# Fitting a minibinder to a Streptomyces transferase

A tryptophan sits on a strand near the end of our target, a 4'-phosphopantetheinyl transferase domain-containing protein from Streptomyces. Its broad ring offers a packing surface to a 63-residue minibinder.

Target: MHVFSVLDETADCAQGCARPDGDGFAVAADSCPCGLWRGRLHTLVAWLLDCSPCEVRSTRDDFGRSRLSAGPLDLTVCRDEGGLLIACARGASVALSVSTVPSSLDAWAWLPFGAAERARAEAAPAAHRAALLTQWWTRKEAALRLTGRGGLAFAAEVDVLGVGPEGAVVVPETGILGTGGVAYVQDLPTDPDTAASVAASQPVSEAVVWRVRCPVPVGP

Starting binder: MPDISLKKYREGDKTILEVEYFTNGKKLSDEEKEKIYQKIKKSFKELNYDFEIIVKFNEKKWQ

Backbone model:
Amino acid sequence: MHVFSVLDETADCAQGCARPDGDGFAVAADSCPCGLWRGRLHTLVAWLLDCSPCEVRSTRDDFGRSRLSAGPLDLTVCRDEGGLLIACARGASVALSVSTVPSSLDAWAWLPFGAAERARAEAAPAAHRAALLTQWWTRKEAALRLTGRGGLAFAAEVDVLGVGPEGAVVVPETGILGTGGVAYVQDLPTDPDTAASVAASQPVSEAVVWRVRCPVPVGP
Amino acid sequence: MPDISLKKYREGDKTILEVEYFTNGKKLSDEEKEKIYQKIKKSFKELNYDFEIIVKFNEKKWQ
Repeated sequence: MHVFSVLDETADCAQGCARPDGDGFAVAADSCPCGLWRGRLHTLVAWLLDCSPCEVRSTRDDFGRSRLSAGPLDLTVCRDEGGLLIACARGASVALSVSTVPSSLDAWAWLPFGAAERARAEAAPAAHRAALLTQWWTRKEAALRLTGRGGLAFAAEVDVLGVGPEGAVVVPETGILGTGGVAYVQDLPTDPDTAASVAASQPVSEAVVWRVRCPVPVGP
Repeated sequence: MPDISLKKYREGDKTILEVEYFTNGKKLSDEEKEKIYQKIKKSFKELNYDFEIIVKFNEKKWQ
């Protein structure tokens, strides 16, 4: 499994289409009326894989997630302030989560966590607590996005403290929001103010992570 | 997280992927460079088996 952190210096759309952000990047790129953001994403992925842009396919699954593929590779993309995160895997589905570590914790920050997770976080040094909760949230969100729509629903039921062999995390069935199952989760290296995790549908080797300057021309 | 720069070009019928690895001032031994080369080669070959991989090491900071 490979993860690319790509510096994205692309200009905003001149037609006023919003620049995609977070887990919505692929969806918003498909929805752009001028096709600019979809074209940029497909060009970048095709360049990285050395294939034609027409071989890069964006579809939606039964949960409304954008599915990105190129031949045998499954891909997922999200955007943070540093650029694009692109994860790809062969023979497995992948999902990403990236979040900014908040400067302070409010009551909403605890909402995704069950009693055992809250107790463990409260026992941790106060200075590290926001980063810890944010990292754990990205594990949960990646696992939930792998098996369904993601989001806060059922997040407290996804135990990320008792991570099994190869990063195995049990995700409950959530009806129309997701099928559940086992997600294989890994924390990703990030800058200190950011946390990220990747989830795969099969056991995979440790993710190889590269930080890359955008290799394609920045266009309007 | 390792910092790299990528260039891609064709030479004859082959696609060359040139990977510049930034050490950010750290001097690497030949053994360390070989380990990094094999990791890069394996990683990018898994994306496309037809890549010919060239690795360059740069001691300057990645910007």

Each step edits the best design so far, called the reference. All structures, and all verdicts on whether binding rises, falls or holds, are computed rather than measured. Edits always refer to the binder.

## 1. M1G, S43H and E46D

Do these edits weaken predicted binding?

Result: Yes, they do. Glycine gives up methionine's packing against target V209, W210 and R211, and the shorter D46 loses hydrogen bonds to target H2 and R90. Binder H43 hydrogen-bonds to target H2 and W210, but the losses may outweigh that.

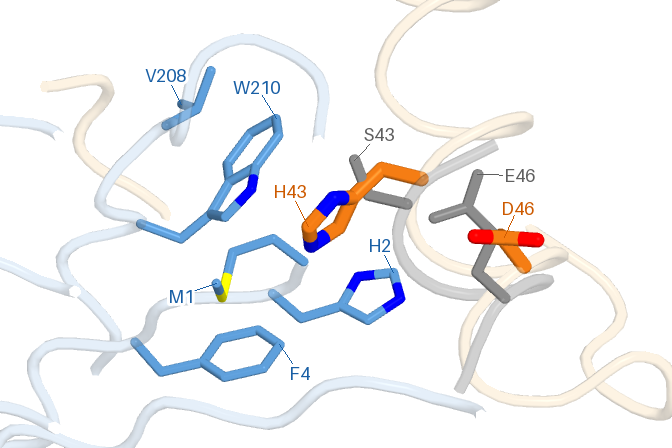
S43H and E46D beside target H2 and W210, with old side chains gray, new ones orange and target residues blue. These views use one predicted model apiece and draw its polar contacts as dashes; the discussion ignores those that don't recur across predictions.

## 2. F22Y and W62F

With these edits, would the modelled binder hold on more firmly?

Result: Yes, more firmly, and this becomes the reference. In the binder's final loop, the smaller F62 keeps tryptophan's contacts with target L7, R211, V212 and R213, while binder Y22 just grazes target R213. Such similar contacts leave the gain unexplained.

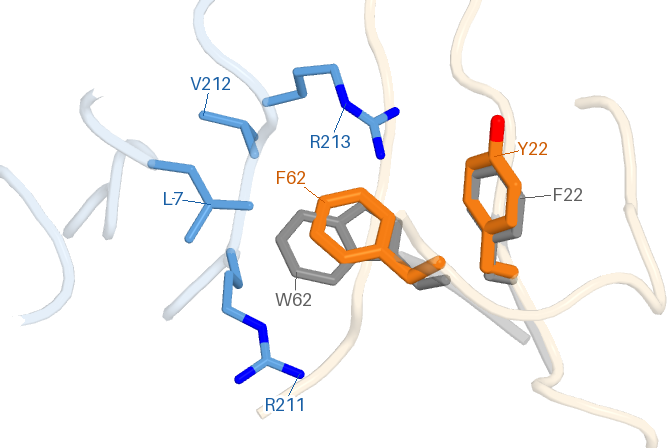
W62F and F22Y beside target L7, R211, V212 and R213.

## 3. K8Q and F62Y

True or false: this pair strengthens predicted binding.

Result: False; it gets much weaker, and the binder cannot be placed reliably. Binder K8 had a salt bridge to target D50 and a hydrogen bond to target W47's backbone. Neutral glutamine cannot supply that charge, though the hydroxyl added at position 62 may also hurt.

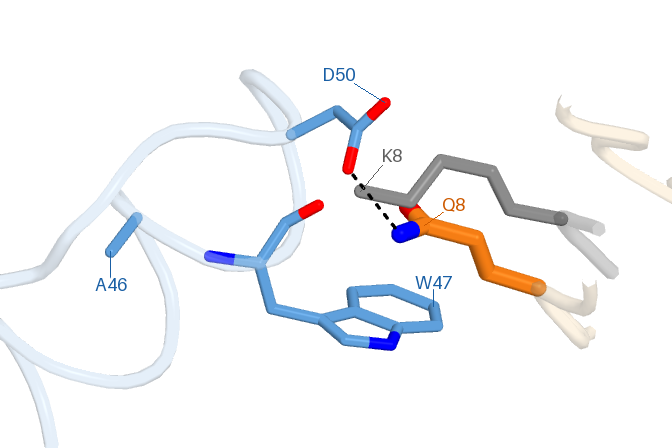
K8Q beside target A46, W47 and D50.

## 4. F44L and L47I

Do these helix edits weaken computed binding?

Result: Yes, severely, leaving no trustworthy bound structure. In the reference, F44 rests against target F4 and W210, and L47 against target H2, F4 and L49. Both replacements remain hydrophobic, which suggests that shape matters on this aromatic patch.

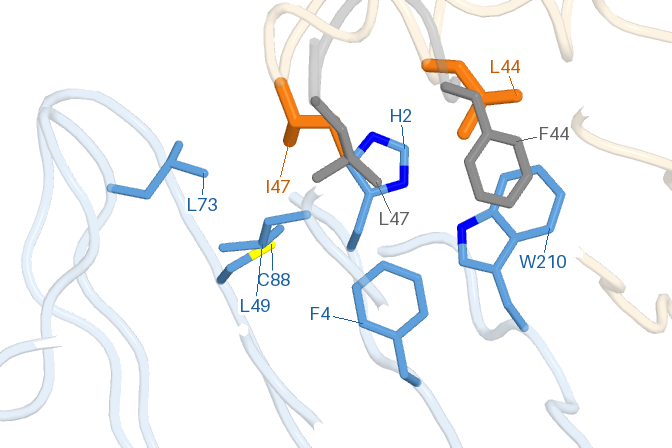
F44L and L47I beside target H2, F4, L49 and W210.

## 5. K39E, E46T and F62I

Would this trio give a firmer predicted hold?

Result: No, a looser one. Binder I62 keeps only target R213 of the ring's four partners. Position 39 shifts from target V208 to W210, and binder T46 meets target H2 and R90. Meanwhile, binder M1 and F44 lose target W210, so reduced hydrophobic packing is a plausible cause.

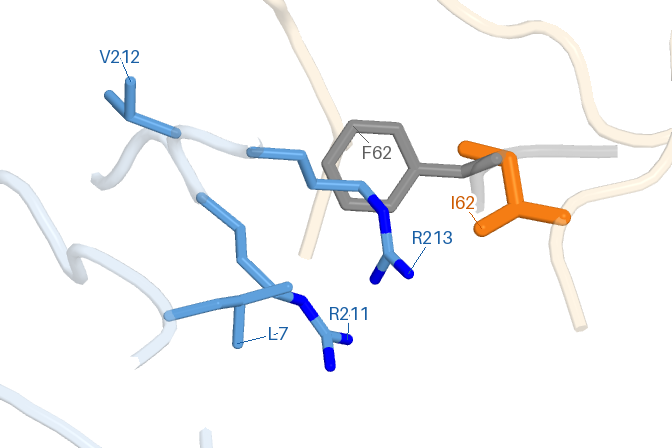
F62I beside target L7, R211, V212 and R213.

## 6. L6Y and T15Y

True or false: these tyrosines improve modelled binding.

Result: False; it drops sharply, and no dependable pose emerges. Binder L6 had nestled against target W47 and V212, while binder T15 hydrogen-bonded to target D50. Two bulky rings may not fit where these compact strand residues sat.

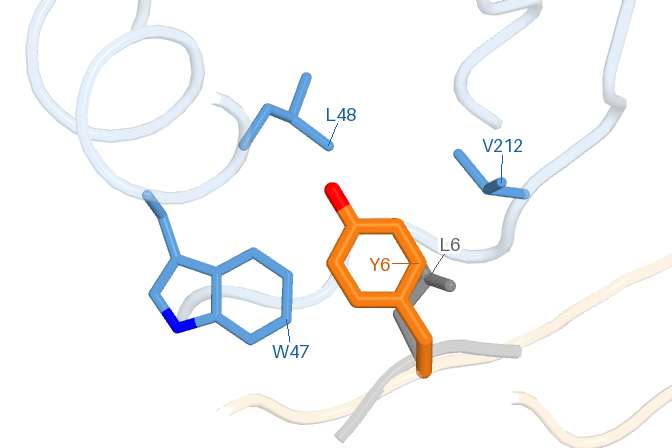
L6Y beside target W47, L48 and V212, with the variant laid onto the earlier design's pose.

## 7. K39L and S43H

Does this pair weaken predicted binding?

Result: No, it strengthens it, and both edits carry forward. On the binder's helix, position 39 trades target V208 for W210, while H43 covers both and retains a backbone hydrogen bond to target H2. Leucine and a histidine ring plausibly suit this nonpolar surface. S43H also appeared in step 1, so its companions evidently matter.

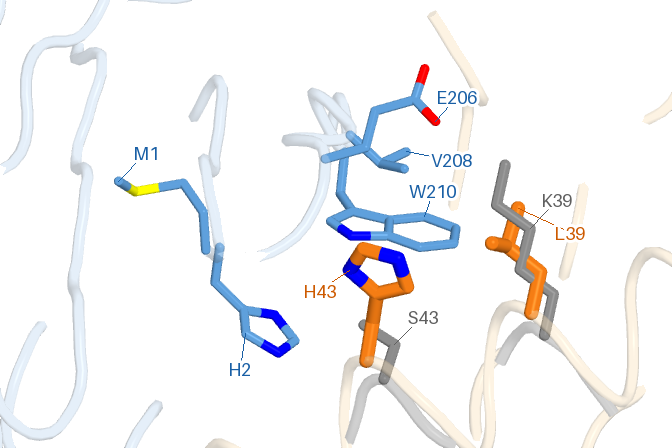
K39L and S43H beside target H2, V208 and W210.

## 8. E46D and F51Y

With these edits, would we expect a firmer grip?

Result: No, a weaker one is predicted. Binder D46 adds a hydrogen bond to target H2, and loop residue Y51 bonds to the target backbone at W47 and L48. However, binder H43 loses its bond to target H2, and binder Y49 leaves target R90. New hydrogen bonds can apparently cost existing contacts.

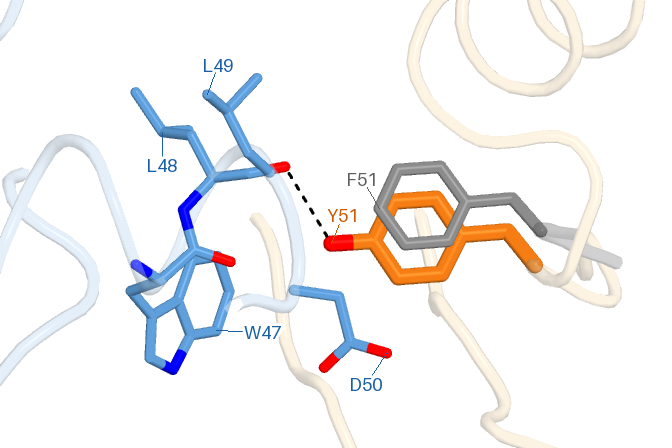
F51Y beside target W47, L48, L49 and D50.

## 9. I16V and F51Y

True or false: this combination strengthens computed binding.

Result: False; it becomes far weaker. Binder position 51 still lies against target D50, and position 16 has no steady target contact before or after. The contacts do not explain the drop, though shortening a strand side chain might loosen the binder's own fold.

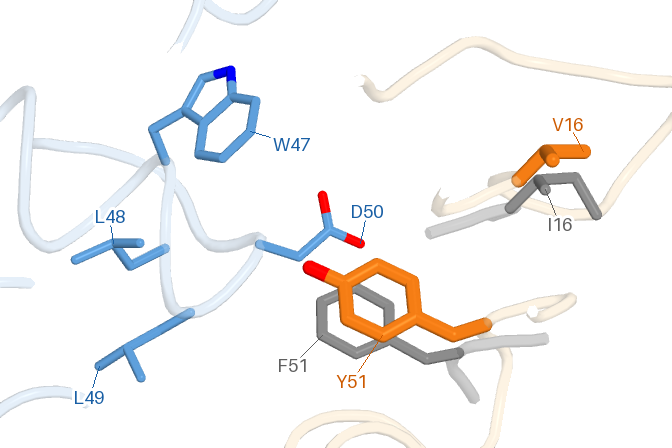
I16V and F51Y, with target W47, L48, L49 and D50.

## 10. M1V and K7D

Do these edits weaken modelled binding?

Result: Yes, greatly. Binder V1 keeps target V209 and R211 and exchanges T190 for P189, while binder P2 loses target V208. Position 7 only brushes target W47 either way. These modest shifts hardly account for the result, and the charge reversal may contribute.

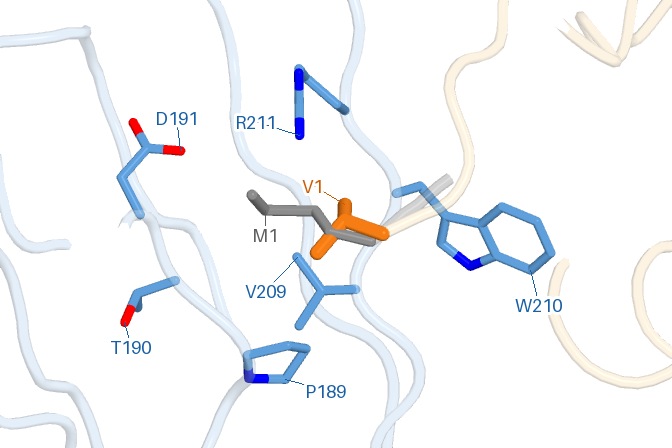
M1V beside target P189, T190, V209 and R211.

## 11. P2Q, K35E and I40A

Would the modelled binder hold more firmly with these three?

Result: Yes, it would, making this the new reference. Binder Q2 keeps the backbone hydrogen bond to target R211 and adds one to V209. Unlike proline, glutamine has a backbone NH to donate, which may extend the strand pairing. Binder A40 still touches target W210, and E35 makes no steady target contact. No edit is tested alone, so the credit stays shared.

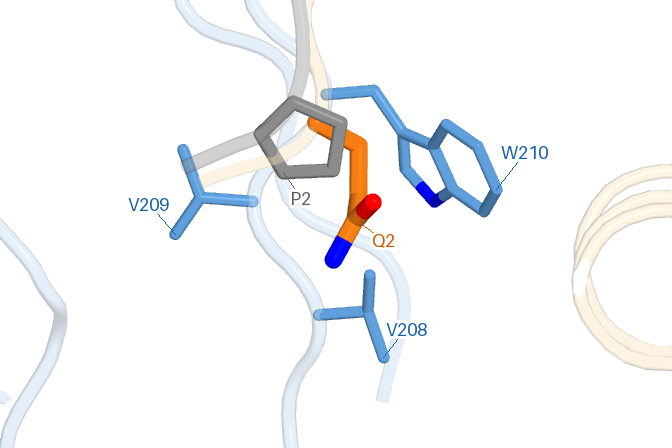
P2Q beside target V208, V209 and W210.

## 12. S5D, K8Y and H43S

True or false: these edits improve predicted binding.

Result: False; it falls steeply. Binder D5 gains a salt bridge to target R213, but Y8 loses the one to target D50, along with the bond to target W47's backbone. Binder S43 no longer reaches target M1 or V208. As in step 3, losing the lysine is a likely contributor.

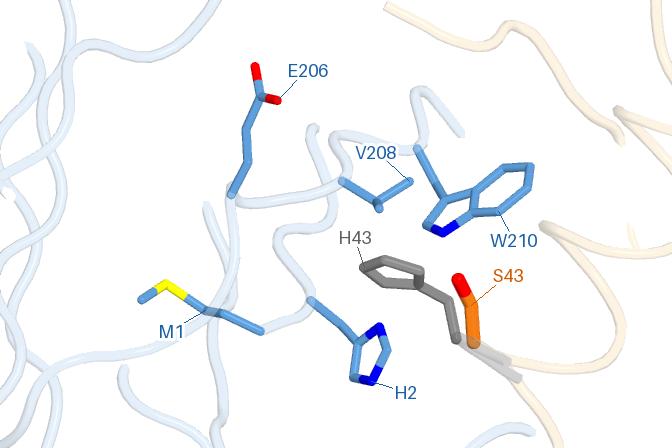
H43S beside target M1, H2, V208 and W210.

## 13. M1E, Q2K and L39E

Do these charged residues weaken computed binding?

Result: Yes, by a wide margin. Binder E1 forms a salt bridge with target R211 but leaves P189 and V209, and binder E39 loses target W210. Binder K2 preserves the strand pairing, so the likelier problem is charge replacing hydrophobic packing.

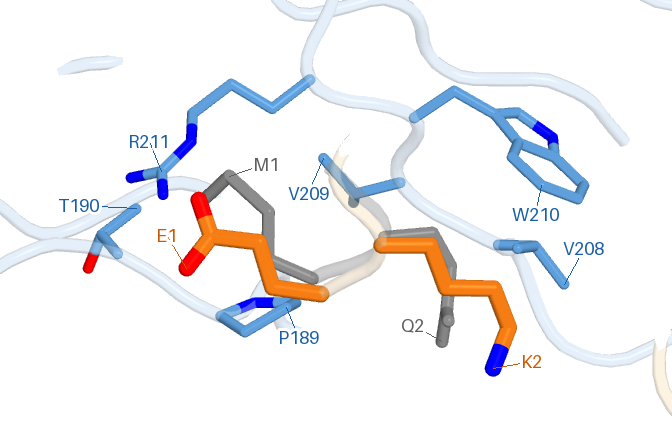
M1E and Q2K beside target P189, V209, W210 and R211.

## 14. L39E, F44L and F62I

Would this set tighten the predicted hold?

Result: No, it loosens it drastically, and the binder's placement becomes uncertain. Binder L39 and F44 both lay against target W210, while F62 covered target L7, R211 and V212. Removing two rings and adding a charge probably sacrifices too much nonpolar contact.

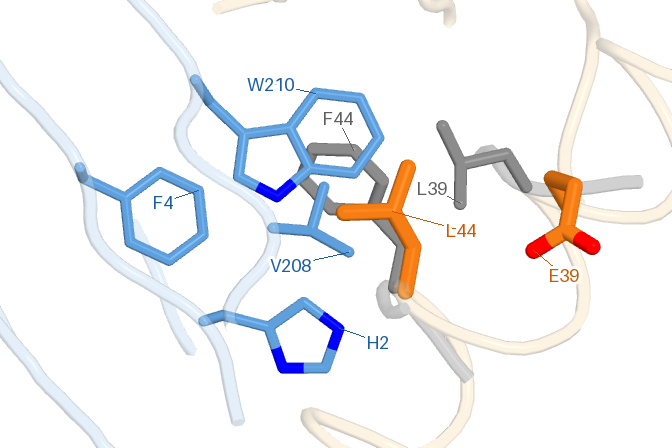
L39E and F44L beside target H2, F4, V208 and W210.

## 15. H43I and Y49D

True or false: this pair strengthens modelled binding.

Result: False; it is much weaker. Binder I43 touches target H2 and W210 but lacks histidine's hydrogen bonds to target M1 and H2. Binder D49 loses tyrosine's contact with target R90, despite their opposite charges. Binder A40 also slips off target W210, suggesting a less snugly seated helix.

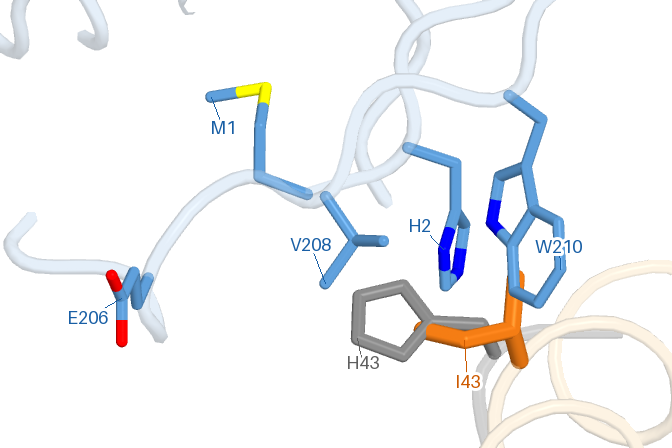
H43I beside target M1, H2, V208 and W210.

## 16. F62Y and Q63N

Do these tail edits weaken predicted binding?

Result: Yes, substantially. Binder Y62 leaves target L7, R211 and V212 for R213, and N63 loses glutamine's faint contact with that arginine. Tyrosine's hydroxyl may be poorly accommodated where phenylalanine sat, though its effect is not isolated.

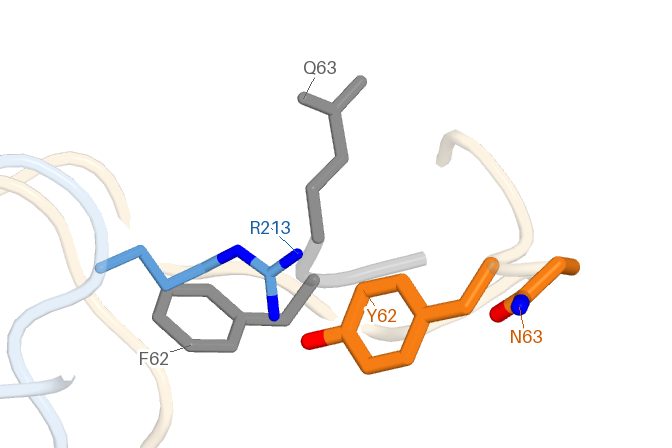
F62Y and Q63N beside target R213, with the old binder laid onto the new pose.

## What this target wants

The best design comes from step 11. It carries P2Q, F22Y, K35E, K39L, I40A, S43H and W62F, and is predicted to bind far better than the start, with a confidently modelled interface.

Final binder: MQDISLKKYREGDKTILEVEYYTNGKKLSDEEKEEIYQLAKKHFKELNYDFEIIVKFNEKKFQ

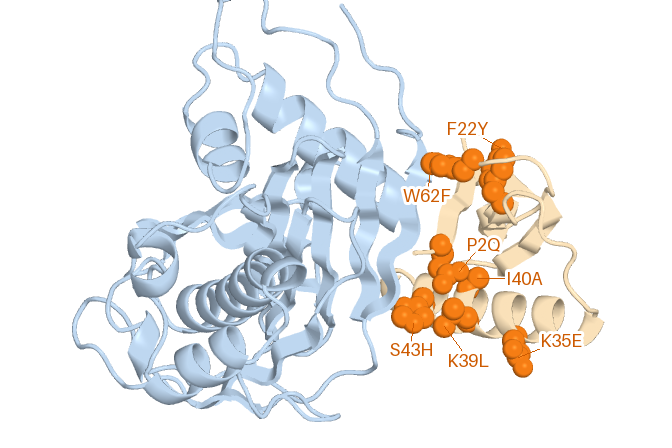
The final complex, with the target pale blue, the binder pale orange and side chains that differ from the start as orange spheres.

The predictions favor a binder strand whose positions 2 and 4 pair with the target backbone at V209 and R211, supported by hydrophobic side chains at binder positions 1, 4 and 6. Salt bridges flank this stretch, from binder D3 to target R211 and from binder K8 to target D50.

On the binder's helix, they favor L39, A40, H43 and F44 around target W210, with histidine supplying both packing and hydrogen bonding, and L47 against target F4 and L49. In the tail, they favor phenylalanine at position 62.

Changes to avoid, all judged in combination, include removing lysine 8, putting acids at positions 1, 39 or 49, enlarging positions 6 and 15, and replacing the rings at 44 or 62 with branched side chains. An extra salt bridge or hydrogen bond does not rescue predicted binding in the variants that give up established packing.